# Editing an antibody against very short patch repair endonuclease

The target, very short patch repair endonuclease from Veillonellaceae (possibly one domain of it): MARIRSKDTKSEIWLRKKLFAKGYRYRKNVKNVKGHPDAWFSRYNIALFIHGCFWHRHKGGRYAYMPKSRIEFWTDKFQKNVERDQTVRNELEAARIKMLIIWECMIKQMMRQEQYSDEVLNQIEDFL

The starting antibody Fv: VH: QVQLVQSGAEVKKPGSSVKVSCKASGGSLSNSRVSWVRQAPGQGLEWMGGIIVILEGINYAQKFQGRVTITADESSAYMELSSLRSEDTAVYYCATDDKKTGSRAMAYWGQGTLVTVSS VL: DIQMTQSPSTLSASVGDRVTITCRASQNVDDYLAWYQQKPGKAPNLLIYKASNLYTGVPSRFSGSGSGTEFTLTISSLQPDDLATYYCQQSKKGYTFGQGTKVEVK

Co-folded model of the target and the binder:
């Protein structure tokens, strides 16, 4: 299944470089794991997903606004994306694959604020 | 100071499911690890699973894998246990860490929810 | 899964006694070890985190020691209020509780 984006974003590259620098090894953009995770940590059986806040409807995120026109179209499209995200989680859990979600707005904040970055990275490391 | 308030006691039939809620007040769950722990009558504490809320990162104890579903948002956490059996009769607790400790220890506990599974 | 074994299962002691409870992990958990107190009918309370750190508000008669696979909770001078069941818990990989130690005060 194709991802919404075909290229790595600045945020995605930054996060992956941070994890690599901390000694974590993964395969990126693996297509044979359900949901096509952005990073696959095979040693830990963990799939990492980087979600764009607009498309995946990050509640409380500043980028999850509702477009002003074609409200019915966007409502239906967003609903289907949220349902797909839940289906992917359900399928990964059934396969005993653990899942992490990092929102793009979180990565942008990590890039601006070192203390926040350290907090989030510590929580990722505690999960791995 | 975070306080955890759980949903009320439930009586369930074998084969059914139960969903216990855990609401945070006086703070947010966003930066918390939320765990679910149960205790059968006269027995010890048993960890069922937990979630790192901001990462939506979920771990289940092997014993409960496939029967338990844990979810959370910034204000509430939920645990659903399916295919209930009489041995699932227990008090179910939610618990969170205290970030000031820099540890995974469970500092804040809900009051417990008694779930009774009987024919 | 990492197994946690406590000893003794039950102990009875007099007010003023030094009480020691031990906890053994089946594999190394570093200092990812906590101790909890649970009184009848109540939720557990955190006593010790990271093997040896006293949690806020816990009386100084409680102390923890150890690392790796062997851990000890000590009550330097047992008080009537210490009637409870005590649990150790590892948090290195998932969470596992010991089976508990019931402390009775004479």
């Amino acid at each position: 299944m194709a991802r919404i984006r075909s290229k790595d974003t600045k945020s995605e590259i930054w996060l992956r470089k941070k994890l690599f620098a901390k000694g974590y090894r993964y395969r990126k953009n693996v297509k044979n794991v359900k949901g096509h995770p952005d990073a696959w940590f095979s040693r830990y059986n963990i799939a990492l997903f980087i979600h764009g806040c607009f498309w995946h409807r990050h509640k409380g995120g500043r980028y999850a606004y509702m477009p002003k026109s074609r409200i019915e179209f966007w409502t239906d499209k967003f609903q289907k994306n949220v349902e797909r995200d839940q289906t992917v989680r359900n399928e990964l859990e059934a396969a005993r694959i653990k899942m992490l979600i990092i929102w793009e707005c979180m990565i942008k904040q990590m890039m601006r604020q070192e203390q926040y970055s350290d907090e989030v990275l510590n929580q990722i490391e505690d999960f791995l | 100071q975070v306080q955890l308030v759980q949903s009320g006691a439930e009586v369930k039939k074998p084969g059914s499911s139960v969903k216990v809620s855990c609401k945070a007040s006086g703070g947010s769950l966003s930066n918390s690890r939320v765990s679910w722990v149960r205790q059968a009558p006269g027995q010890g504490l048993e960890w069922m699973g937990g979630i790192i809320v901001i990462l939506e990162g979920i771990n289940y104890a092997q014993k409960f894998q496939g029967r338990v579903t844990i979810t959370a948002d910034e204000s509430s956490a939920y645990m659903e246990l399916s295919s209930l059996r009489s041995e699932d009769t227990a008090v179910y607790y939610c618990a969170t860490d205290d970030k000031k400790t820099g540890s995974r220890a469970m500092a804040y506990w809900g009051q417990g929810t008694l779930v009774t599974v009987s024919s | 899964d990492i197994q946690m074994t406590q000893s003794p299962s039950t102990l009875s002691a007099s007010v003023g006694d030094r009480v020691t409870i031990t906890c053994r992990a089946s594999q190394n958990v570093d200092d990812y070890l906590a101790w909890y107190q649970q009184k009848p009918g109540k939720a557990p309370n955190l006593l010790i985190y990271k093997a040896s750190n006293l949690y806020t508000g816990v009386p100084s008669r409680f102390s923890g020691s150890g690392s790796g696979t062997e851990f000890t909770l000590t009550i330097s001078s047992l008080q009537p209020d210490d009637l409870a069941t005590y649990y150790c818990q590892q948090s290195k990989k998932g969470y596992t509780f010991g089976q508990g130690t019931k402390v009775e005060v004479k």

H: marks heavy-chain residues, L: marks light-chain residues, and target residues have no prefix. Numbering runs sequentially along each chain. Every structure and binding effect here is computed, not measured.

The site combines a target strand, Lys98 to Trp103, with nearby helices, one bearing Gln123, Ile124, Asp126 and Phe127. The heavy chain's CDR-H2 loop lies across strand and helix, while arginines from CDR-H1 and CDR-H3 reach Asp126. Each trial edits the incumbent, the best design so far, and is compared with it.

## CDR-H2 and the arginines at Asp126

Trial 1: what do H:Leu55Trp and H:Gly57Ser do?

Result: they are predicted to weaken binding greatly. In the incumbent, H:Leu55 nestles against Leu100, Ile102, Gln123 and Ile124 and forms a backbone-to-backbone hydrogen bond with Ile101. H:Gly57 only grazes Met99, Leu100 and Phe127. Tryptophan may crowd this largely nonpolar patch, but the variant has no reliable modelled placement to inspect.

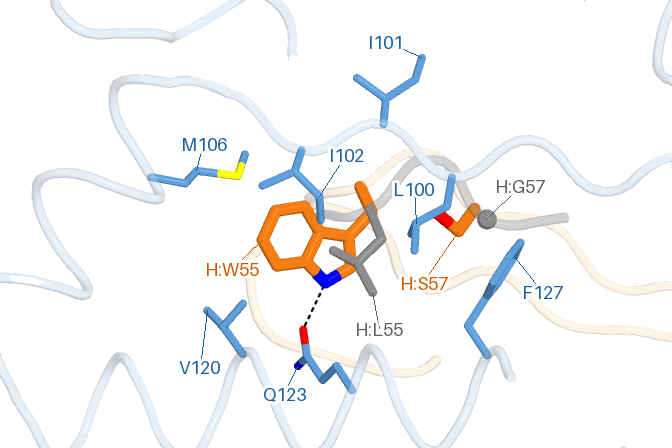
H:Leu55Trp and H:Gly57Ser near Leu100, Ile102 and Phe127, with old side chains gray, new ones orange and target residues blue. The close-ups each come from a single predicted structure, whose polar contacts are dashed; the discussion ignores those that don't recur across predictions.

Trial 2: how do H:Ile54Leu, H:Gly57Gln and H:Arg104Lys fare?

Result: the variant scores far below the incumbent. H:Ile54 normally rests on Met106, and H:Arg104 lies against Asp126 in a salt bridge. Lysine keeps the charge but lacks arginine's broad hydrogen-bonding tip, while glutamine adds polar bulk beside Phe127. With the binding geometry now uncertain, no edit can be singled out.

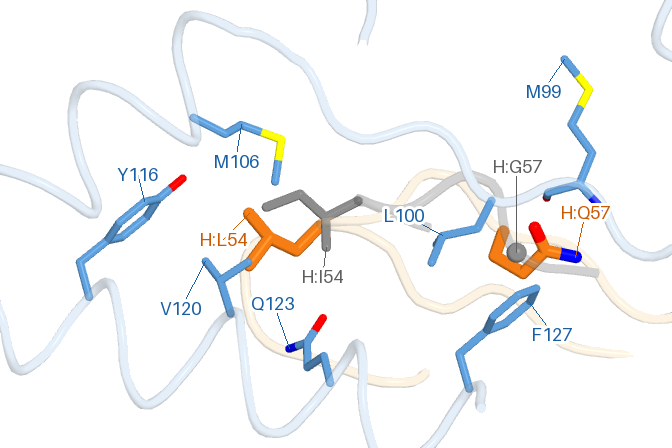
H:Ile54Leu and H:Gly57Gln near Met106, Leu100 and Phe127.

Trial 3: what follows from H:Arg33Ser and H:Arg104Asn?

Result: the design comes out behind in the prediction. Both arginines form salt bridges with Asp126, which short, neutral side chains cannot do. Losing that charge pairing is a plausible cause, although no dependable complex emerges.

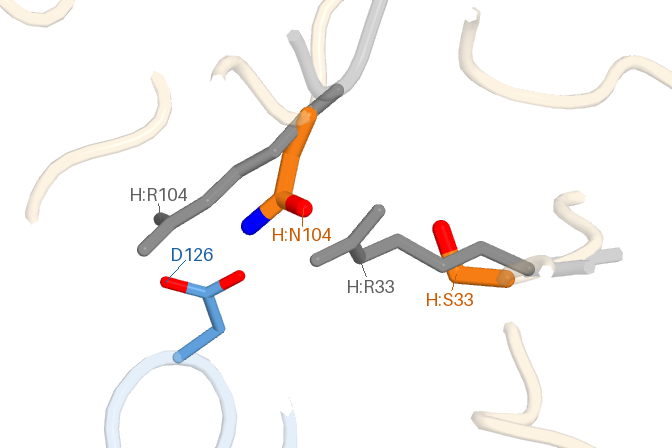
H:Arg33Ser and H:Arg104Asn with Asp126.

Trial 4: what about H:Gly57Leu with H:Ile58Leu?

Result: the pair ranks far worse. Neither original residue does more than brush the target, H:Ile58 doing so around Arg89, Glu93 and Phe127. The variant cannot be placed with confidence, and such light contacts do not explain the drop. An effect on loop shape is possible.

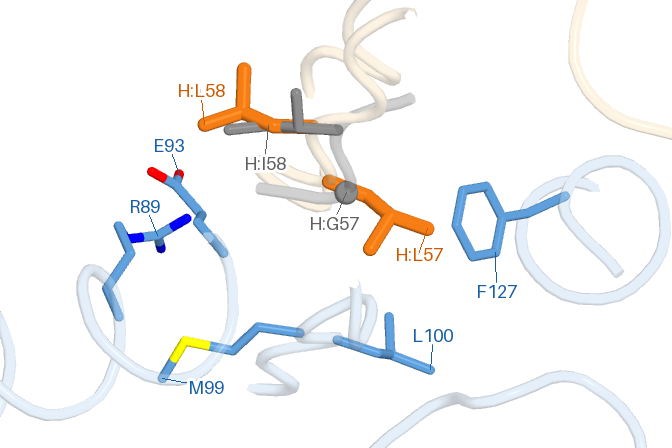
H:Gly57Leu and H:Ile58Leu near Arg89, Glu93, Leu100 and Phe127.

Trial 5: where do H:Ile52Gln, H:Gly57Tyr and H:Ile58Ala lead?

Result: this variant is predicted to bind more weakly. Position H:52 trades nonpolar contact with Gln123 and Phe127 for a hydrogen bond to the Gln123 backbone. H:Tyr57 meets Phe127, and H:Ala58 makes no lasting contact.

The antibody also shifts. H:Asn31 and H:Ile54 gain hydrogen bonds to Gln123, and H:Ile54 moves from Met106 to Val120, while H:Leu55 loses Ile102 and its backbone bond to Ile101. The new helix contacts apparently fail to make up for the looser hold on the strand.

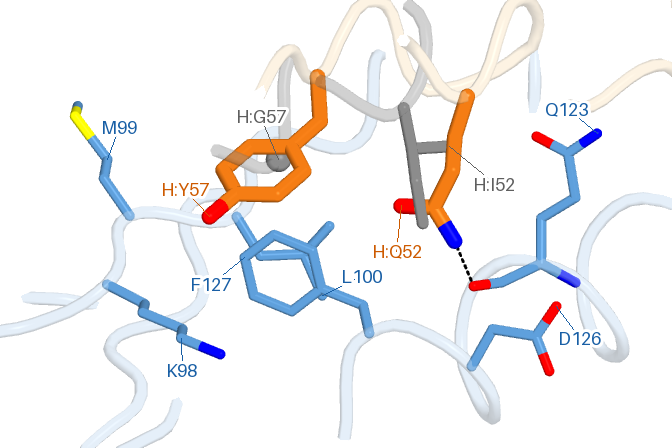
H:Ile52Gln and H:Gly57Tyr near Gln123, Asp126 and Phe127.

## The tip of CDR-H2

Trial 6: what happens with H:Ile54Val, H:Leu55Ser and H:Ile58Thr?

Result: the design falls far behind in the prediction. All three side chains shrink, and two become polar. The model settles on no clear arrangement, but serine seems a poor substitute for leucine against Leu100, Ile102 and Ile124.

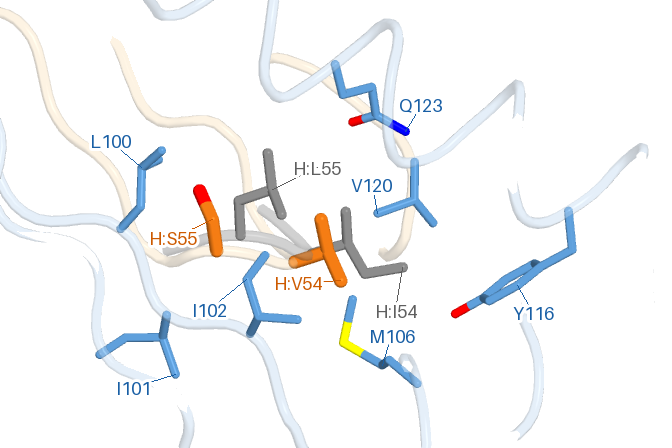
H:Leu55Ser and H:Ile54Val near Leu100, Ile102 and Met106, with the variant overlaid on the incumbent's pose.

Trial 7: how do H:Ile52Val, H:Leu55Val and H:Gly57Ala compare?

Result: they score far below the incumbent, and the docking becomes uncertain. All three new residues are nonpolar, but the valines have less reach than the side chains they replace. That could leave gaps against Phe127 and Ile124, suggesting that shape matters alongside hydrophobicity.

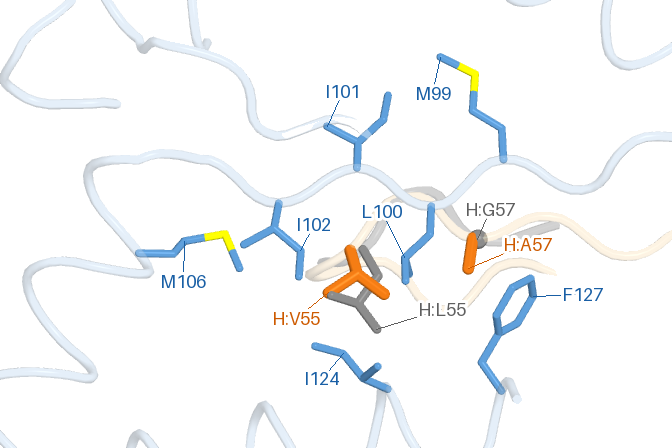
H:Leu55Val and H:Gly57Ala near Leu100, Ile124 and Phe127.

Trial 8: what comes of H:Ile54Val and H:Leu55Phe?

Result: binding is predicted to be much weaker. Valine shortens the side chain facing Met106, and phenylalanine puts a flat, rigid ring where leucine fits among aliphatic residues. Either could disturb the fit, and there is no trustworthy complex to distinguish them.

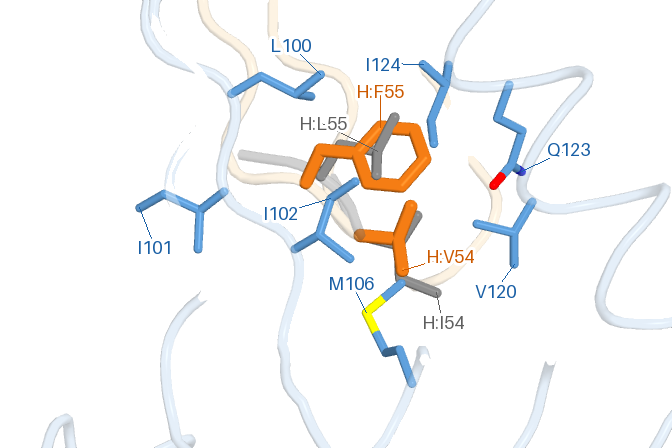
H:Leu55Phe and H:Ile54Val near Ile102, Met106 and Ile124.

Trial 9: and H:Leu55Phe paired with H:Arg104Lys?

Result: this too ranks far worse, with its placement unresolved. H:Ile54 is intact here, so the shared phenylalanine becomes a stronger suspect. Lysine could also alter the Asp126 salt bridge, however, so the case remains open.

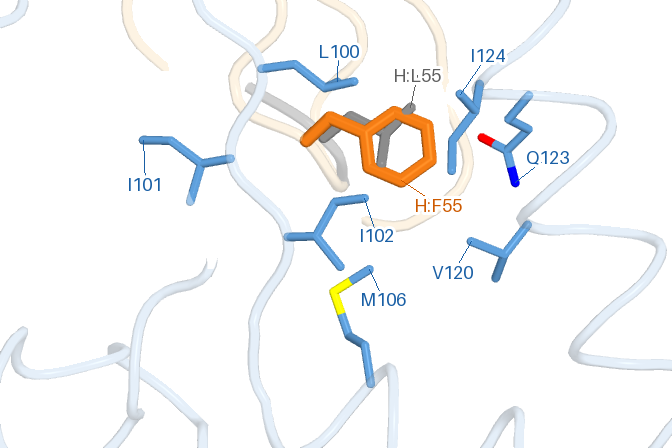
H:Leu55Phe near Leu100, Ile102 and Ile124.

## The flanks of CDR-H2

Trial 10: what is the effect of H:Ile54Gly, H:Asn59Tyr and H:Arg104Lys?

Result: they are predicted to weaken binding sharply. Glycine removes the side chain touching Met106. Tyrosine replaces a compact amide that hydrogen-bonds to Lys98 and rests against Lys98 and Phe127. With the Asp126 partner changed too and no firm structure, the cause cannot be narrowed down.

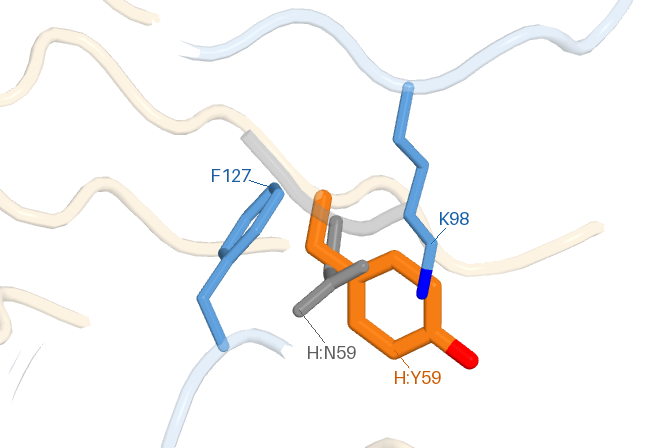
H:Asn59Tyr with Lys98 and Phe127.

Trial 11: how does the design respond to H:Leu55Thr, H:Ile58Phe and H:Arg104Leu?

Result: it scores far below the incumbent and has no dependable placement. Threonine is short and polar for the H:55 patch, leucine cannot pair with the charge on Asp126, and phenylalanine enlarges a marginal contact. Any of these may contribute.

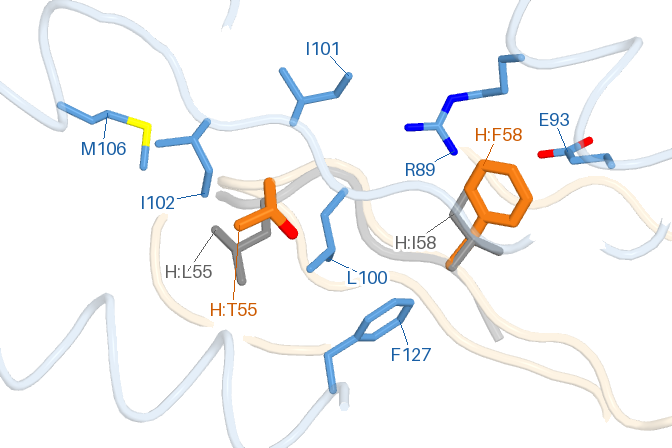
H:Leu55Thr and H:Ile58Phe near Arg89, Leu100 and Phe127, with the variant overlaid on the incumbent's pose.

Trial 12: what do H:Gly57Met and H:Asn59Gly bring?

Result: the variant is predicted to bind far more weakly. Methionine adds a long side chain near Leu100 and Phe127, while glycine removes the amide that bonds to Lys98. Moving the loop's glycine might also change its bend, though the modelled complex is too uncertain to say.

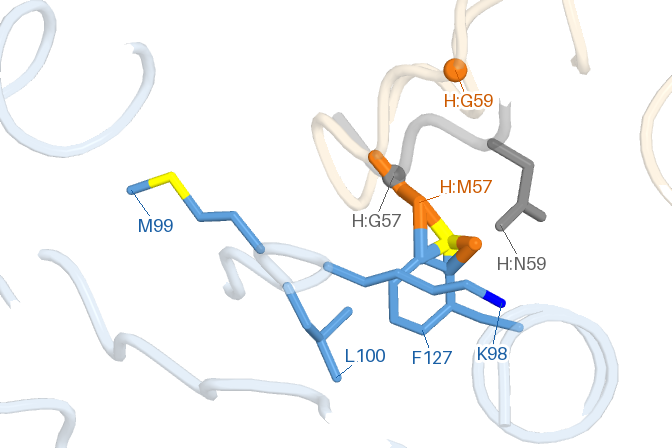
H:Gly57Met and H:Asn59Gly near Lys98, Leu100 and Phe127.

Trial 13: what about H:Leu55Phe with H:Glu56Gln?

Result: the pair comes out far behind in the prediction, without a clear binding geometry. H:Glu56 lies against Ile101 and holds Arg89 through a salt bridge and a backbone hydrogen bond. Glutamine removes the charge, but since phenylalanine at H:55 has now accompanied three large losses, the ring may be the common problem.

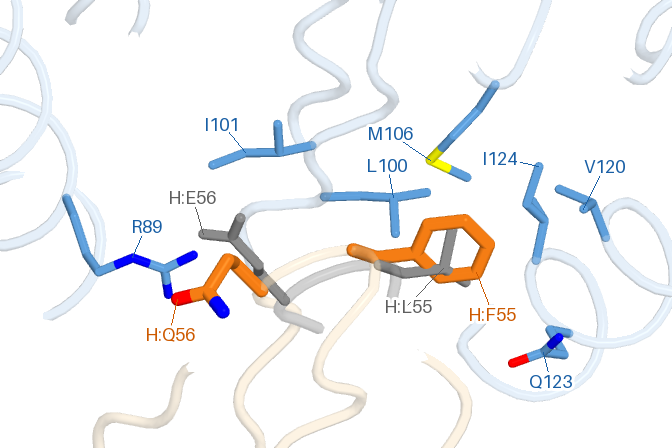
H:Leu55Phe and H:Glu56Gln near Arg89, Ile101 and Ile124.

Trial 14: how do H:Ile54Leu and H:Gly57Ala fare?

Result: they are predicted to strengthen binding, and this design becomes the incumbent. H:Leu54 keeps Met106 and also reaches Val120 and Gln123. The methyl group of H:Ala57 sits against Leu100 and Phe127, which glycine only skims. This closer fit seems to outweigh three losses: H:Leu55 leaves Leu100, H:Asn59 leaves Phe127, and the salt bridge between H:Glu56 and Arg89 breaks.

Neither edit is tested alone. Each appears in an earlier losing variant, in trial 2 or 7, so those losses probably involve the accompanying edits.

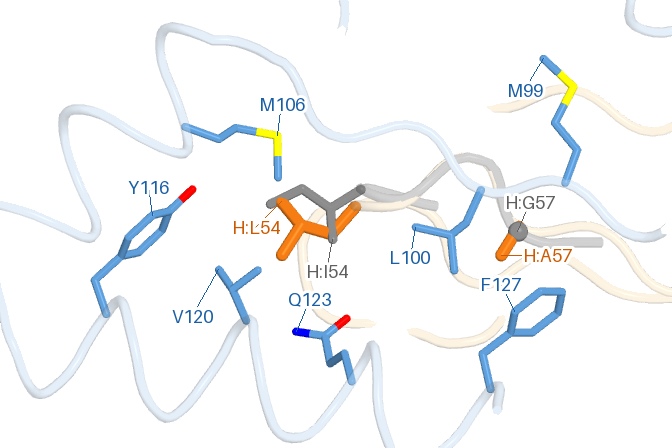
H:Ile54Leu and H:Gly57Ala near Leu100, Met106, Val120 and Phe127.

Trial 15: what follows from H:Ile52Glu, H:Leu54Ile and H:Ile58Leu?

Result: the variant ranks worse than the new incumbent. H:Glu52 still touches Gln123 and Phe127 but puts a negative charge near Asp126. H:Ile54 exchanges Met106 and Val120 for Tyr116 and a backbone hydrogen bond to Gln123, while H:Leu58 only brushes Phe127.

The antibody shifts, bringing H:Ser30 to Gln123 and H:Asn31 to Glu119. H:Leu55 loses its backbone bond to Ile101, and H:Glu56 lets go of Arg89 and Ile101. Charge repulsion and, as in trial 5, a loosened grip on the strand are likely costs.

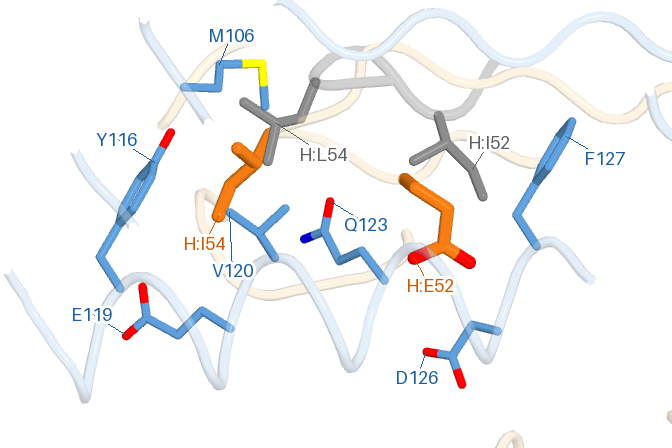
H:Leu54Ile and H:Ile52Glu near Met106, Tyr116, Gln123 and Asp126.

## CDR-H3 and the light chain

Trial 16: what do H:Asp98Ser and H:Ser103Arg do?

Result: the design is predicted to bind more tightly and takes over as incumbent. Neither original residue holds a steady contact, nor does H:Ser98, but H:Arg103 reaches Gln123. Meanwhile, H:Arg33 loses its salt bridge to Asp126 and H:Leu54 loses Gln123. Both edits make CDR-H3 more positive, which may suit a helix carrying Glu119, Glu125 and Asp126, though their shares cannot be separated.

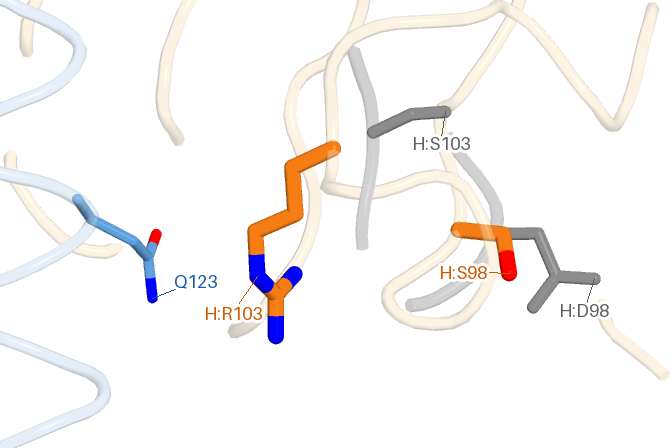
H:Ser103Arg and H:Asp98Ser with Gln123, the old binder overlaid on the new pose.

Trial 17: what comes of H:Asp97Pro, L:Asp31Asn and L:Tyr95Phe?

Result: the variant scores above the incumbent, and all three edits are kept. None of these positions steadily touches the target, before or after. Elsewhere, H:Arg33 gains a hydrogen bond to the Asp126 backbone, H:Ile52 meets Asp126 and H:Leu54 regains Gln123, while H:Asn59 loses its hydrogen bond to Lys98. The effect is presumably indirect: proline may stiffen CDR-H3, and removing two negative charges may ease the approach to the acidic helix.

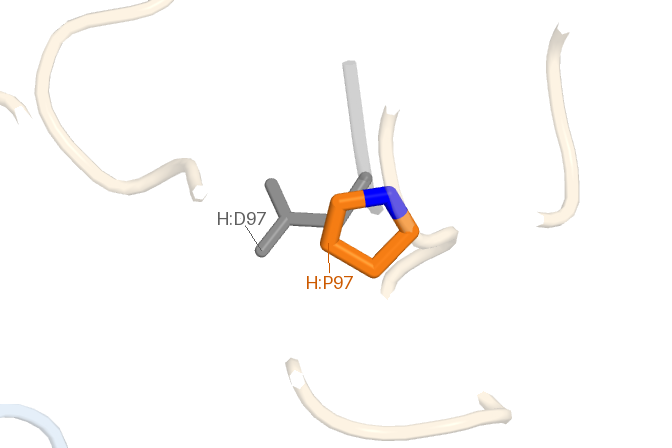
H:Asp97Pro, with no target residue near enough to draw.

## What this target wants

The best design overall combines the edits of trials 14, 16 and 17. It ranks far better than the start, with a confidently predicted interface.

Its sequence: VH: QVQLVQSGAEVKKPGSSVKVSCKASGGSLSNSRVSWVRQAPGQGLEWMGGIIVLLEAINYAQKFQGRVTITADESSAYMELSSLRSEDTAVYYCATPSKKTGRRAMAYWGQGTLVTVSS VL: DIQMTQSPSTLSASVGDRVTITCRASQNVDNYLAWYQQKPGKAPNLLIYKASNLYTGVPSRFSGSGSGTEFTLTISSLQPDDLATYYCQQSKKGFTFGQGTKVEVK

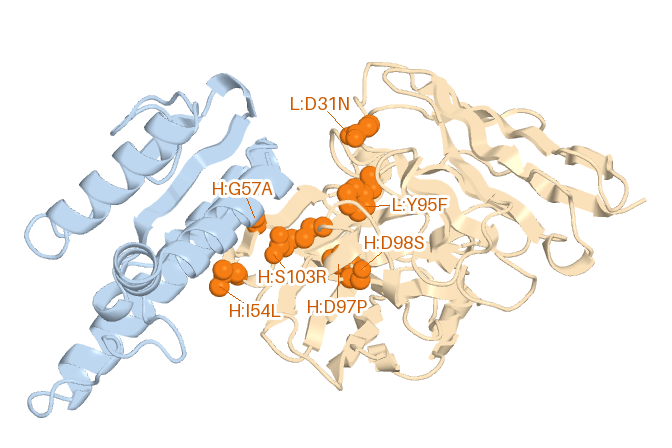
The final complex, with the target pale blue, the binder pale orange and side chains that differ from the start as orange spheres.

The predictions favor a closely fitted, mostly nonpolar CDR-H2. H:Ile52 covers Gln123, Asp126 and Phe127, H:Leu54 meets Met106 and Gln123, and the small H:Ala57 sits against Leu100 and Phe127. H:Leu55 touches Gln123 and Ile124 while pairing its backbone with Ile101. H:Glu56 adds hydrogen bonds to Arg89 and Trp103, and the framework residues H:Tyr60 and H:Gln65 reach Glu93.

Along the acidic helix, they favor long, positively charged side chains. H:Arg103 forms salt bridges with Glu119 and Asp126, H:Arg104 pairs with Asp126 and bonds to the backbone of Glu125 and Asp126, and H:Arg33 bonds to the Asp126 backbone.

Because edits always come in groups, the cautions are inferences. The predictions argue against replacing H:Leu55 or H:Arg104, going beyond alanine at H:57, putting polar or acidic residues at H:52, and gaining helix contacts at the expense of the backbone bond to Ile101.